The binder covered a surface built mainly of β-strands, together with an adjoining loop rich in glutamate, on an elongation factor EFTu/EF1A C-terminal domain-containing protein from Allomuricauda. The starting design was a nanobody (VHH) of 115 residues. All structures and binding outcomes described here were computed, and none was measured.

Target sequence: MSIRIDFIAKVKFRTAKEGGRKSPAVEGYRPDLKFEFSESMFMAHQSWIEKDIVYPGDEIHARVTLASPHLLANKLAIGTGFTLNEGIYIVGYGQIEEIINPDLIKKV

Starting binder sequence: QVQLVESGGALVQPGGSLRLSCAASGFTSSDLRLRWYRQAPGKEREWVAGMLSVFGHSSYEDSVKGRFTISRDDARNTVYLQMNSLKPEDTAVYYCNVESVGSYWGQGTQVTVSS

Residues were numbered sequentially along each chain, without an antibody numbering scheme. Target residues are labelled as such, and all others belong to the binder. Each variant was made from, and compared with, the best design up to that point, termed the incumbent.

## Variant 1: D31S

D31, in CDR1, formed a salt bridge with target R14. The predicted effect of D31S was weaker binding, and the starting design was retained. The variant could not be placed reliably on the target. Removing a charge pair with nothing to compensate may have accounted for the loss.

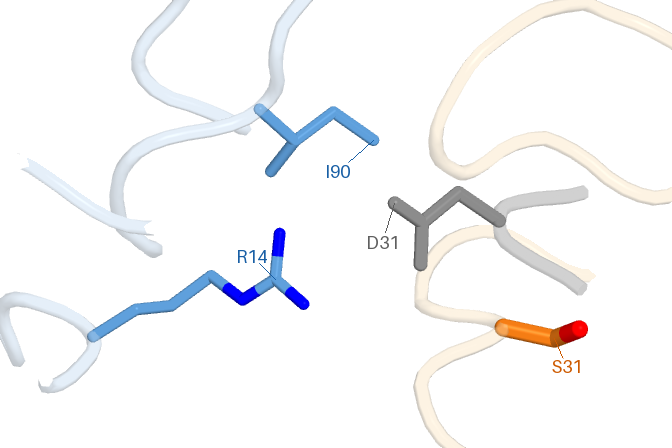
D31S beside target R14 and I90, with the old side chain in gray, the new one in orange and target residues in blue. In every panel, a dashed line is a polar contact in that particular model; the text follows the consensus of the predictions, so the two can differ.

## Variant 2: R33Y+L52R+E99S

R33 (CDR1) lay against target K34, T83 and I90 and hydrogen-bonded to target T83 and N85. L52 (CDR2) also met target T83, and E99 (CDR3) formed a salt bridge with target K34. Together, the changes destabilized the modelled complex and were discarded. No dependable binding geometry emerged. The lost salt bridge was one possible cause, but the three effects could not be separated.

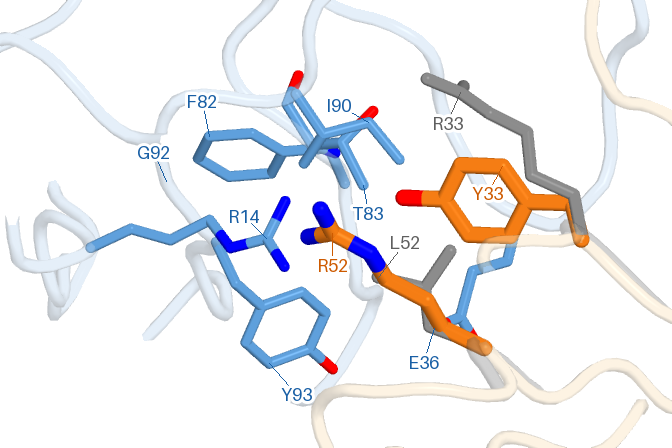
R33Y and L52R, laid onto the earlier design's pose, near target E36, T83, I90 and Y93.

## Variant 3: R35K+S59R+E99Q

R35 (CDR1) hydrogen-bonded to the backbone of target E36 and S38, S59 (CDR2) hydrogen-bonded to target E36, and E99 paired with target K34. In the predictions, this variant looked like a worse binder than the incumbent. Its placement was uncertain, perhaps because several polar contacts around the acidic loop were disturbed at once.

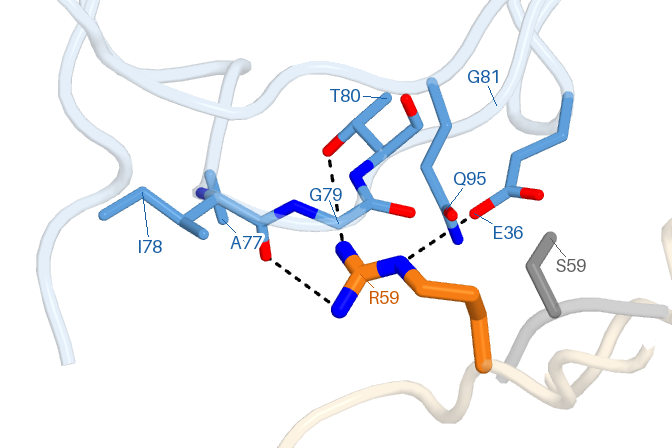
S59R near target E36, G79, T80, G81 and Q95.

## Variant 4: D31I+L32V+V101R

D31 was paired with target R14, whereas L32 (CDR1) and V101 (CDR3) had no consistent target contact. The variant's predicted grip was tighter than before, and it became the incumbent.

The binder shifted on the target. V32 settled against target I90 and Y93, while I31 grazed target Y93 and R101 grazed target I88 and Y89. S30 gained a hydrogen bond to target R14. R33 gained one to the backbone of target K34 but left target N85 and I90, and L52 moved from target T83 to G81. The new hydrophobic contact may have helped offset the lost salt bridge, although this variant did not isolate any one change.

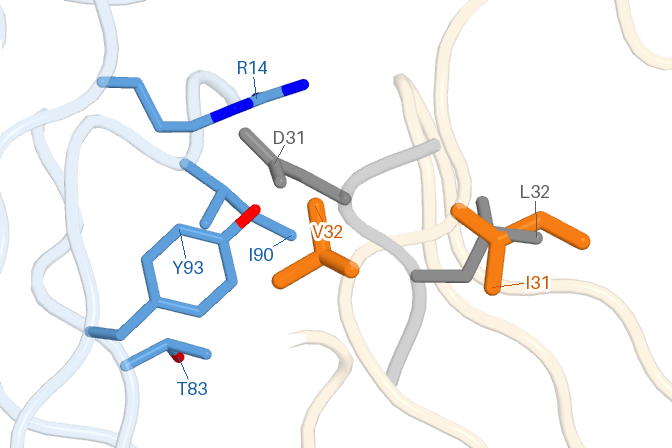
L32V and D31I, with the old binder laid onto the new pose, near target R14, T83, I90 and Y93.

## Variant 5: S58T

S58, in CDR2, made no persistent contact with the target. The binder bearing S58T was predicted to outperform the incumbent, and the change was carried forward. T58 likewise stayed off the target. Elsewhere, V32 gained contact with target R14, R33 lost its hydrogen bond to target T83, and L52 left target G81. These contacts did not clearly explain the gain.

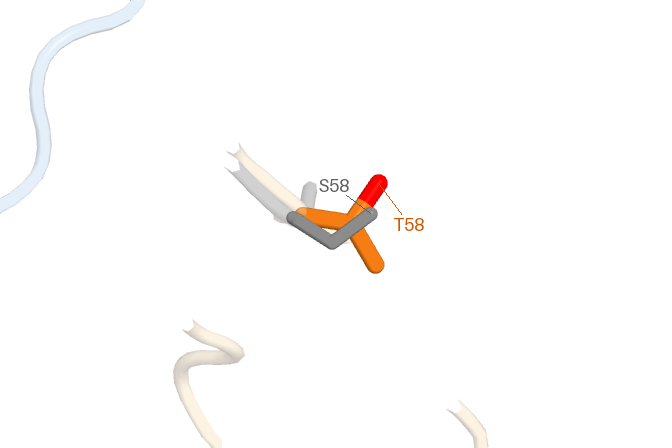
S58T, with no target residue close enough to be drawn.

## Variant 6: L52I

L52 now rested against target Y93. On computational assessment, L52I seemed to hurt binding severely, and leucine was kept. No well-defined complex was obtained. Isoleucine is the same size as leucine but branches closer to the backbone, which suggested that shape mattered here beyond hydrophobicity.

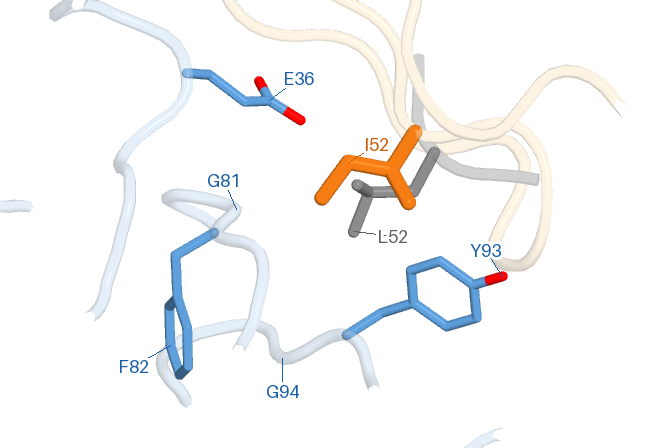
L52I near target E36, G81, F82, Y93 and G94.

## Variant 7: S30P+F55E+R101L

S30 (CDR1) hydrogen-bonded to target R14, and R101 brushed target I88. F55 (CDR2) nestled among target K10, V11, K12, E59, Y93, G94 and Q95. The expected effect of the three changes was much weaker binding. The binder's position was left unresolved. Proline removed a hydrogen-bonding hydroxyl and glutamate replaced an extensively packed ring with a charge, either of which could have been costly.

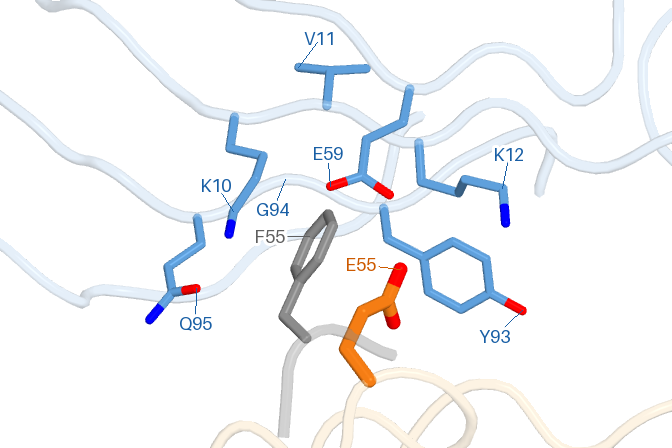
F55E, laid onto the earlier design's pose, among target K10, K12, E59, Y93 and Q95.

## Variant 8: L52I+V54I+H57Y

In CDR2, L52 and V54 both leaned on target Y93. H57 hydrogen-bonded to target E36 and the backbone of target G79 and G81, and lay against target G81 and Q95. The combination greatly destabilized the predicted complex. New contacts could not be assigned with confidence. Because L52I had been very damaging alone, the result revealed little about the other two changes.

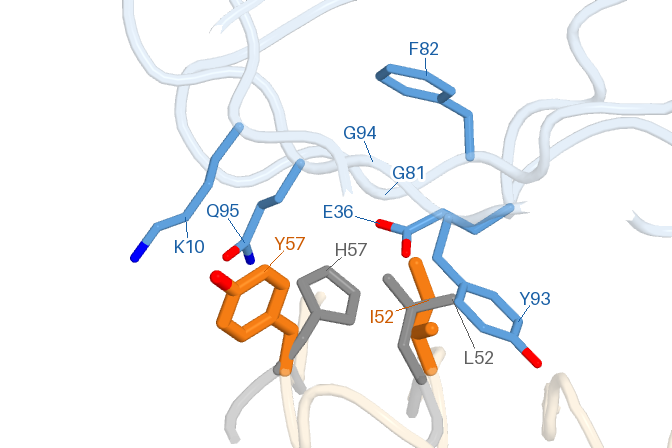
H57Y and L52I near target E36, G81, Y93 and Q95.

## Variant 9: V32L

V32 sat against target R14, I90 and Y93, and this change restored the starting leucine. As modelled, the variant looked like a far worse binder than the incumbent, so valine stayed. It adopted no reliable orientation. The longer side chain probably did not fit the shifted interface, supporting a contribution from L32V to the gain in variant 4.

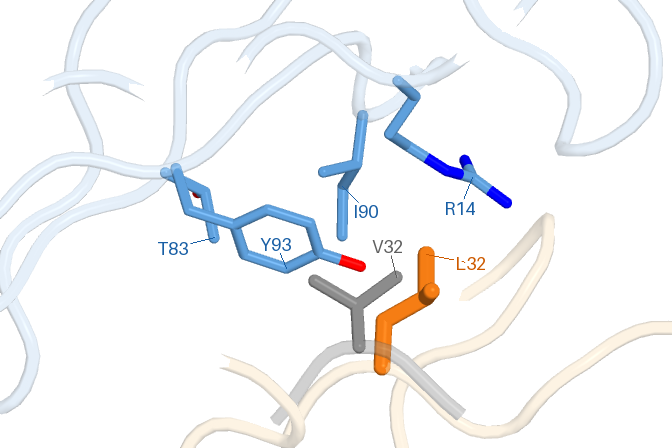
V32L near target R14, T83, I90 and Y93.

## Variant 10: S59N

S59 hydrogen-bonded to target E36. With S59N, the computed grip on the target was much tighter than before, and this variant became the incumbent. N59 kept the hydrogen bond and also lay closely against target E36, while a like-charge approach between E99 and target E39 disappeared. The longer amide side chain plausibly met the glutamate more fully than the short hydroxyl had.

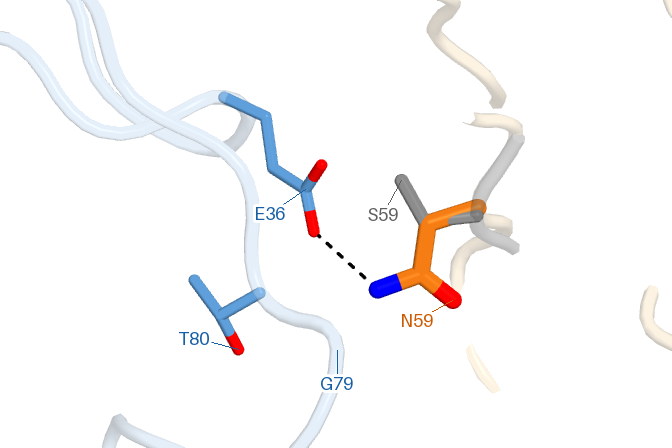
S59N beside target E36, G79 and T80.

## Variant 11: S53R+F55Y+S100E

S53 (CDR2) made marginal contact with target Y93, as did S100 (CDR3) with target R14 and I90. F55 occupied its site between target K10–K12 and Y93–Q95. The binder bearing these changes was predicted to underperform the incumbent by a wide margin. It could not be positioned with any certainty. Two larger, charged side chains or the added ring hydroxyl might have been responsible.

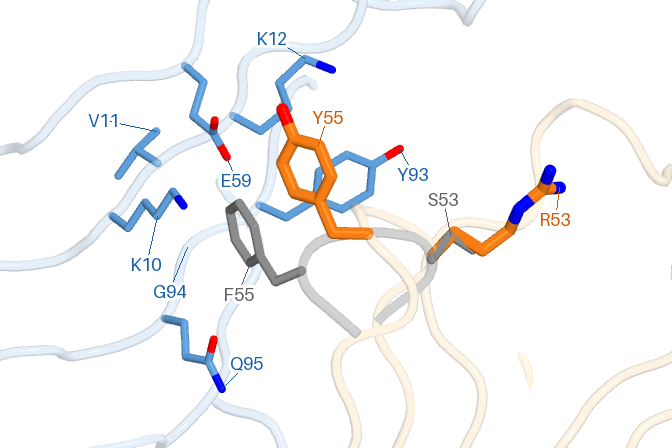
F55Y and S53R near target K10, K12, E59 and Y93.

## Variant 12: V54S+F55I+R101Y

V54 and F55 both contacted target Y93, the latter within its broader site, and R101 skimmed target I88 and Y89. By prediction, this set seemed to hurt binding badly. No trustworthy arrangement was found. Reduced nonpolar surface around target Y93 offered a reasonable explanation, although an effect of R101Y could not be excluded.

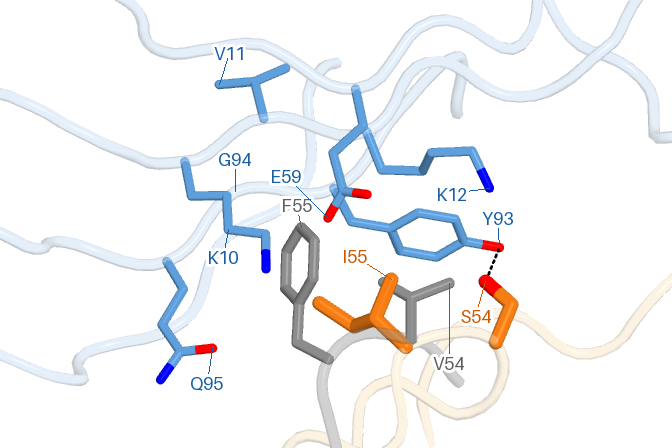
F55I and V54S near target K10, V11, K12, Y93 and Q95.

## Variant 13: H57Y

H57 linked target E36 with the backbone of target G79 and G81. The predicted effect of H57Y alone was far weaker binding, and histidine was retained. The variant's binding mode remained undefined. Tyrosine was probably too long for the site and unable to reproduce the hydrogen bonds of the compact imidazole ring.

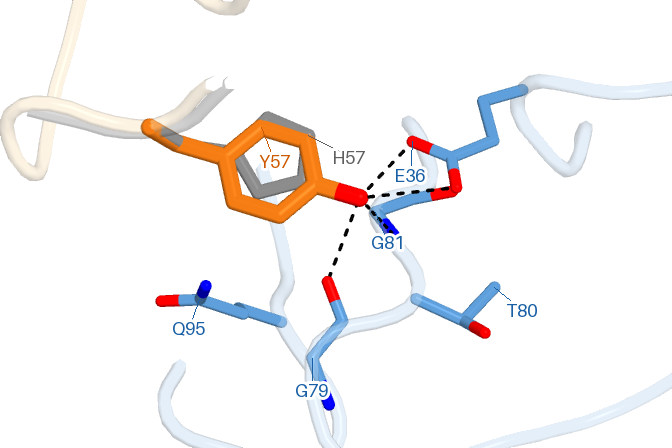
H57Y near target E36, G79, T80, G81 and Q95.

## Variant 14: R33S+R35P+L52F

R33 hydrogen-bonded to the backbone of target K34 and touched target T83. R35 held the backbone of target E36 and S38 and formed a salt bridge with target E39, while L52 met target Y93. These changes strongly destabilized the modelled complex and were not kept.

Neither S33 nor P35 maintained a target contact, although F52 spread across target G81, F82, T83 and Y93. Framework R45 paired with target E39 as Y37 lost its hydrogen bond there, and H57 traded packing at target G81 for a hydrogen bond to target Q95. The added contacts apparently failed to make up for losing both arginines, and proline may also have distorted the binder's strand.

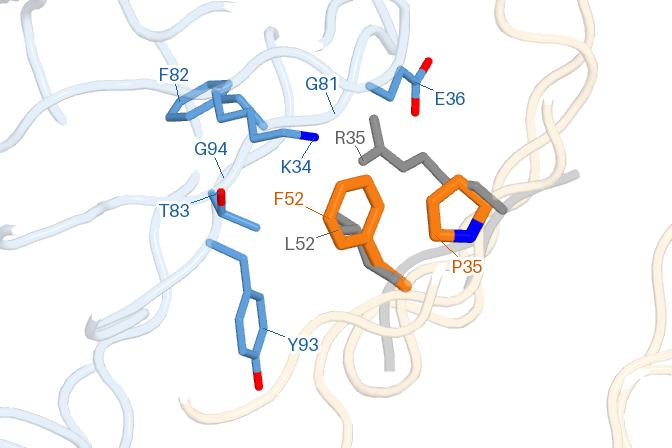
L52F and R35P near target K34, E36, F82, T83 and Y93.

## Variant 15: R35L

R35 engaged target E36, S38 and E39, but also lay near the like charge of target K34. In the predictions, R35L looked like neither a better nor a worse binder than the incumbent, which was retained. L35 only brushed target E36. R45 formed a salt bridge with target E39, and Y37 exchanged its hydrogen bond to that residue for packing. The substitute charge pair and relief of repulsion may have balanced the lost bonds.

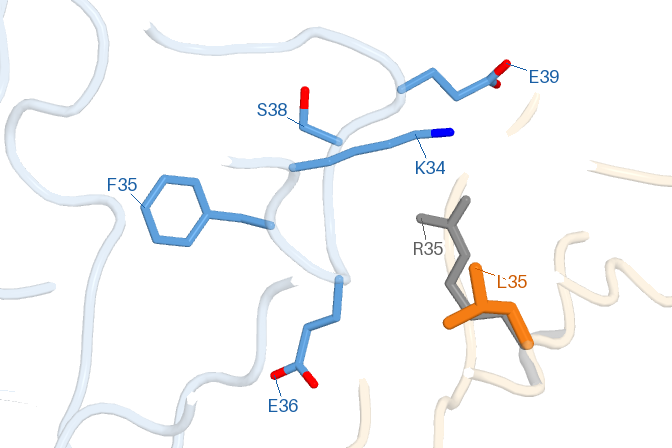
R35L beside target K34, F35, E36, S38 and E39.

## Variant 16: F55Y

F55 lay against target K10–K12, E59 and Y93–Q95, and the change added only a hydroxyl to its ring. The variant's predicted grip was much looser than before. No credible placement resulted. The site probably lacked either room or a suitable partner for a polar group at the ring tip, and this change could have sufficed to explain variant 11.

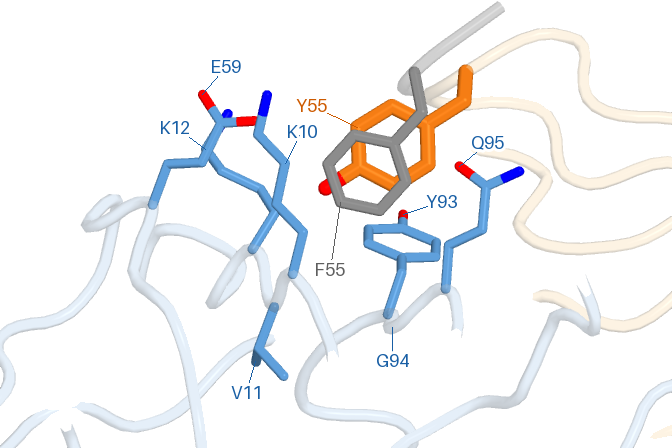
F55Y among target K10, V11, K12, E59, Y93, G94 and Q95.

## Variant 17: R33K+R35P+N59W

R33 contacted target K34 and T83, R35 engaged the acidic loop, and N59 was hydrogen-bonded to target E36. The binder bearing these changes fell far short of the incumbent in computed performance. Its interface could not be established. Bulk at position 59, proline at 35 or the loss of the guanidinium group at 33 could each have contributed.

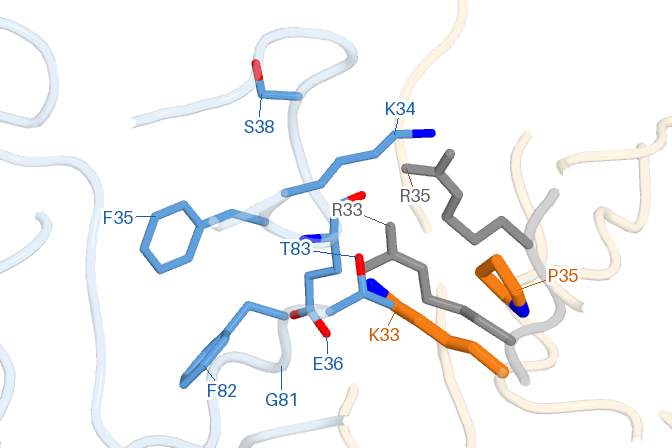
R33K and R35P near target K34, E36, S38 and T83.

## Final design and target preferences

The best design was variant 10, which carried D31I+L32V+S58T+S59N+V101R. It was predicted to bind far better than the starting design, with a confidently modelled interface.

Final binder sequence: QVQLVESGGALVQPGGSLRLSCAASGFTSSIVRLRWYRQAPGKEREWVAGMLSVFGHTNYEDSVKGRFTISRDDARNTVYLQMNSLKPEDTAVYYCNVESRGSYWGQGTQVTVSS

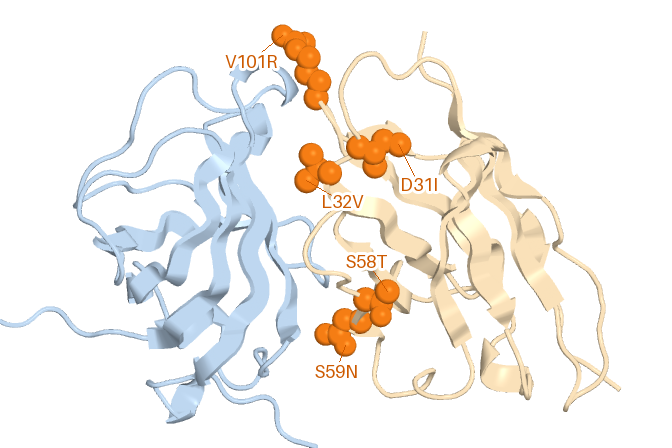
The whole final complex, with the target in pale blue, the binder in pale orange and side chains that differ from the start as orange spheres.

The predictions favored closely fitted nonpolar side chains around target Y93: valine at binder position 32, leucine at 52 and phenylalanine at 55. V54 joined this patch but was never tested alone. Around target E36 they favored compact hydrogen-bonding residues, histidine at 57 and asparagine at 59, with threonine at 58 helping for no evident reason.

Supporting contacts joined S30 to target R14, R33 and E99 to target K34, and D62 to target K106, while framework Y37, W47 and W105 lined the acidic loop. Position 35 accepted arginine or leucine, and the separate value of I31 and R101 remained unknown.

The predictions argued against even conservative changes at the fitted positions, namely a longer side chain at 32, β-branching at 52, a ring hydroxyl at 55 or a larger ring at 57. Combinations that introduced proline into CDR1 or replaced R33 or E99 were also disfavored, although those effects were not isolated.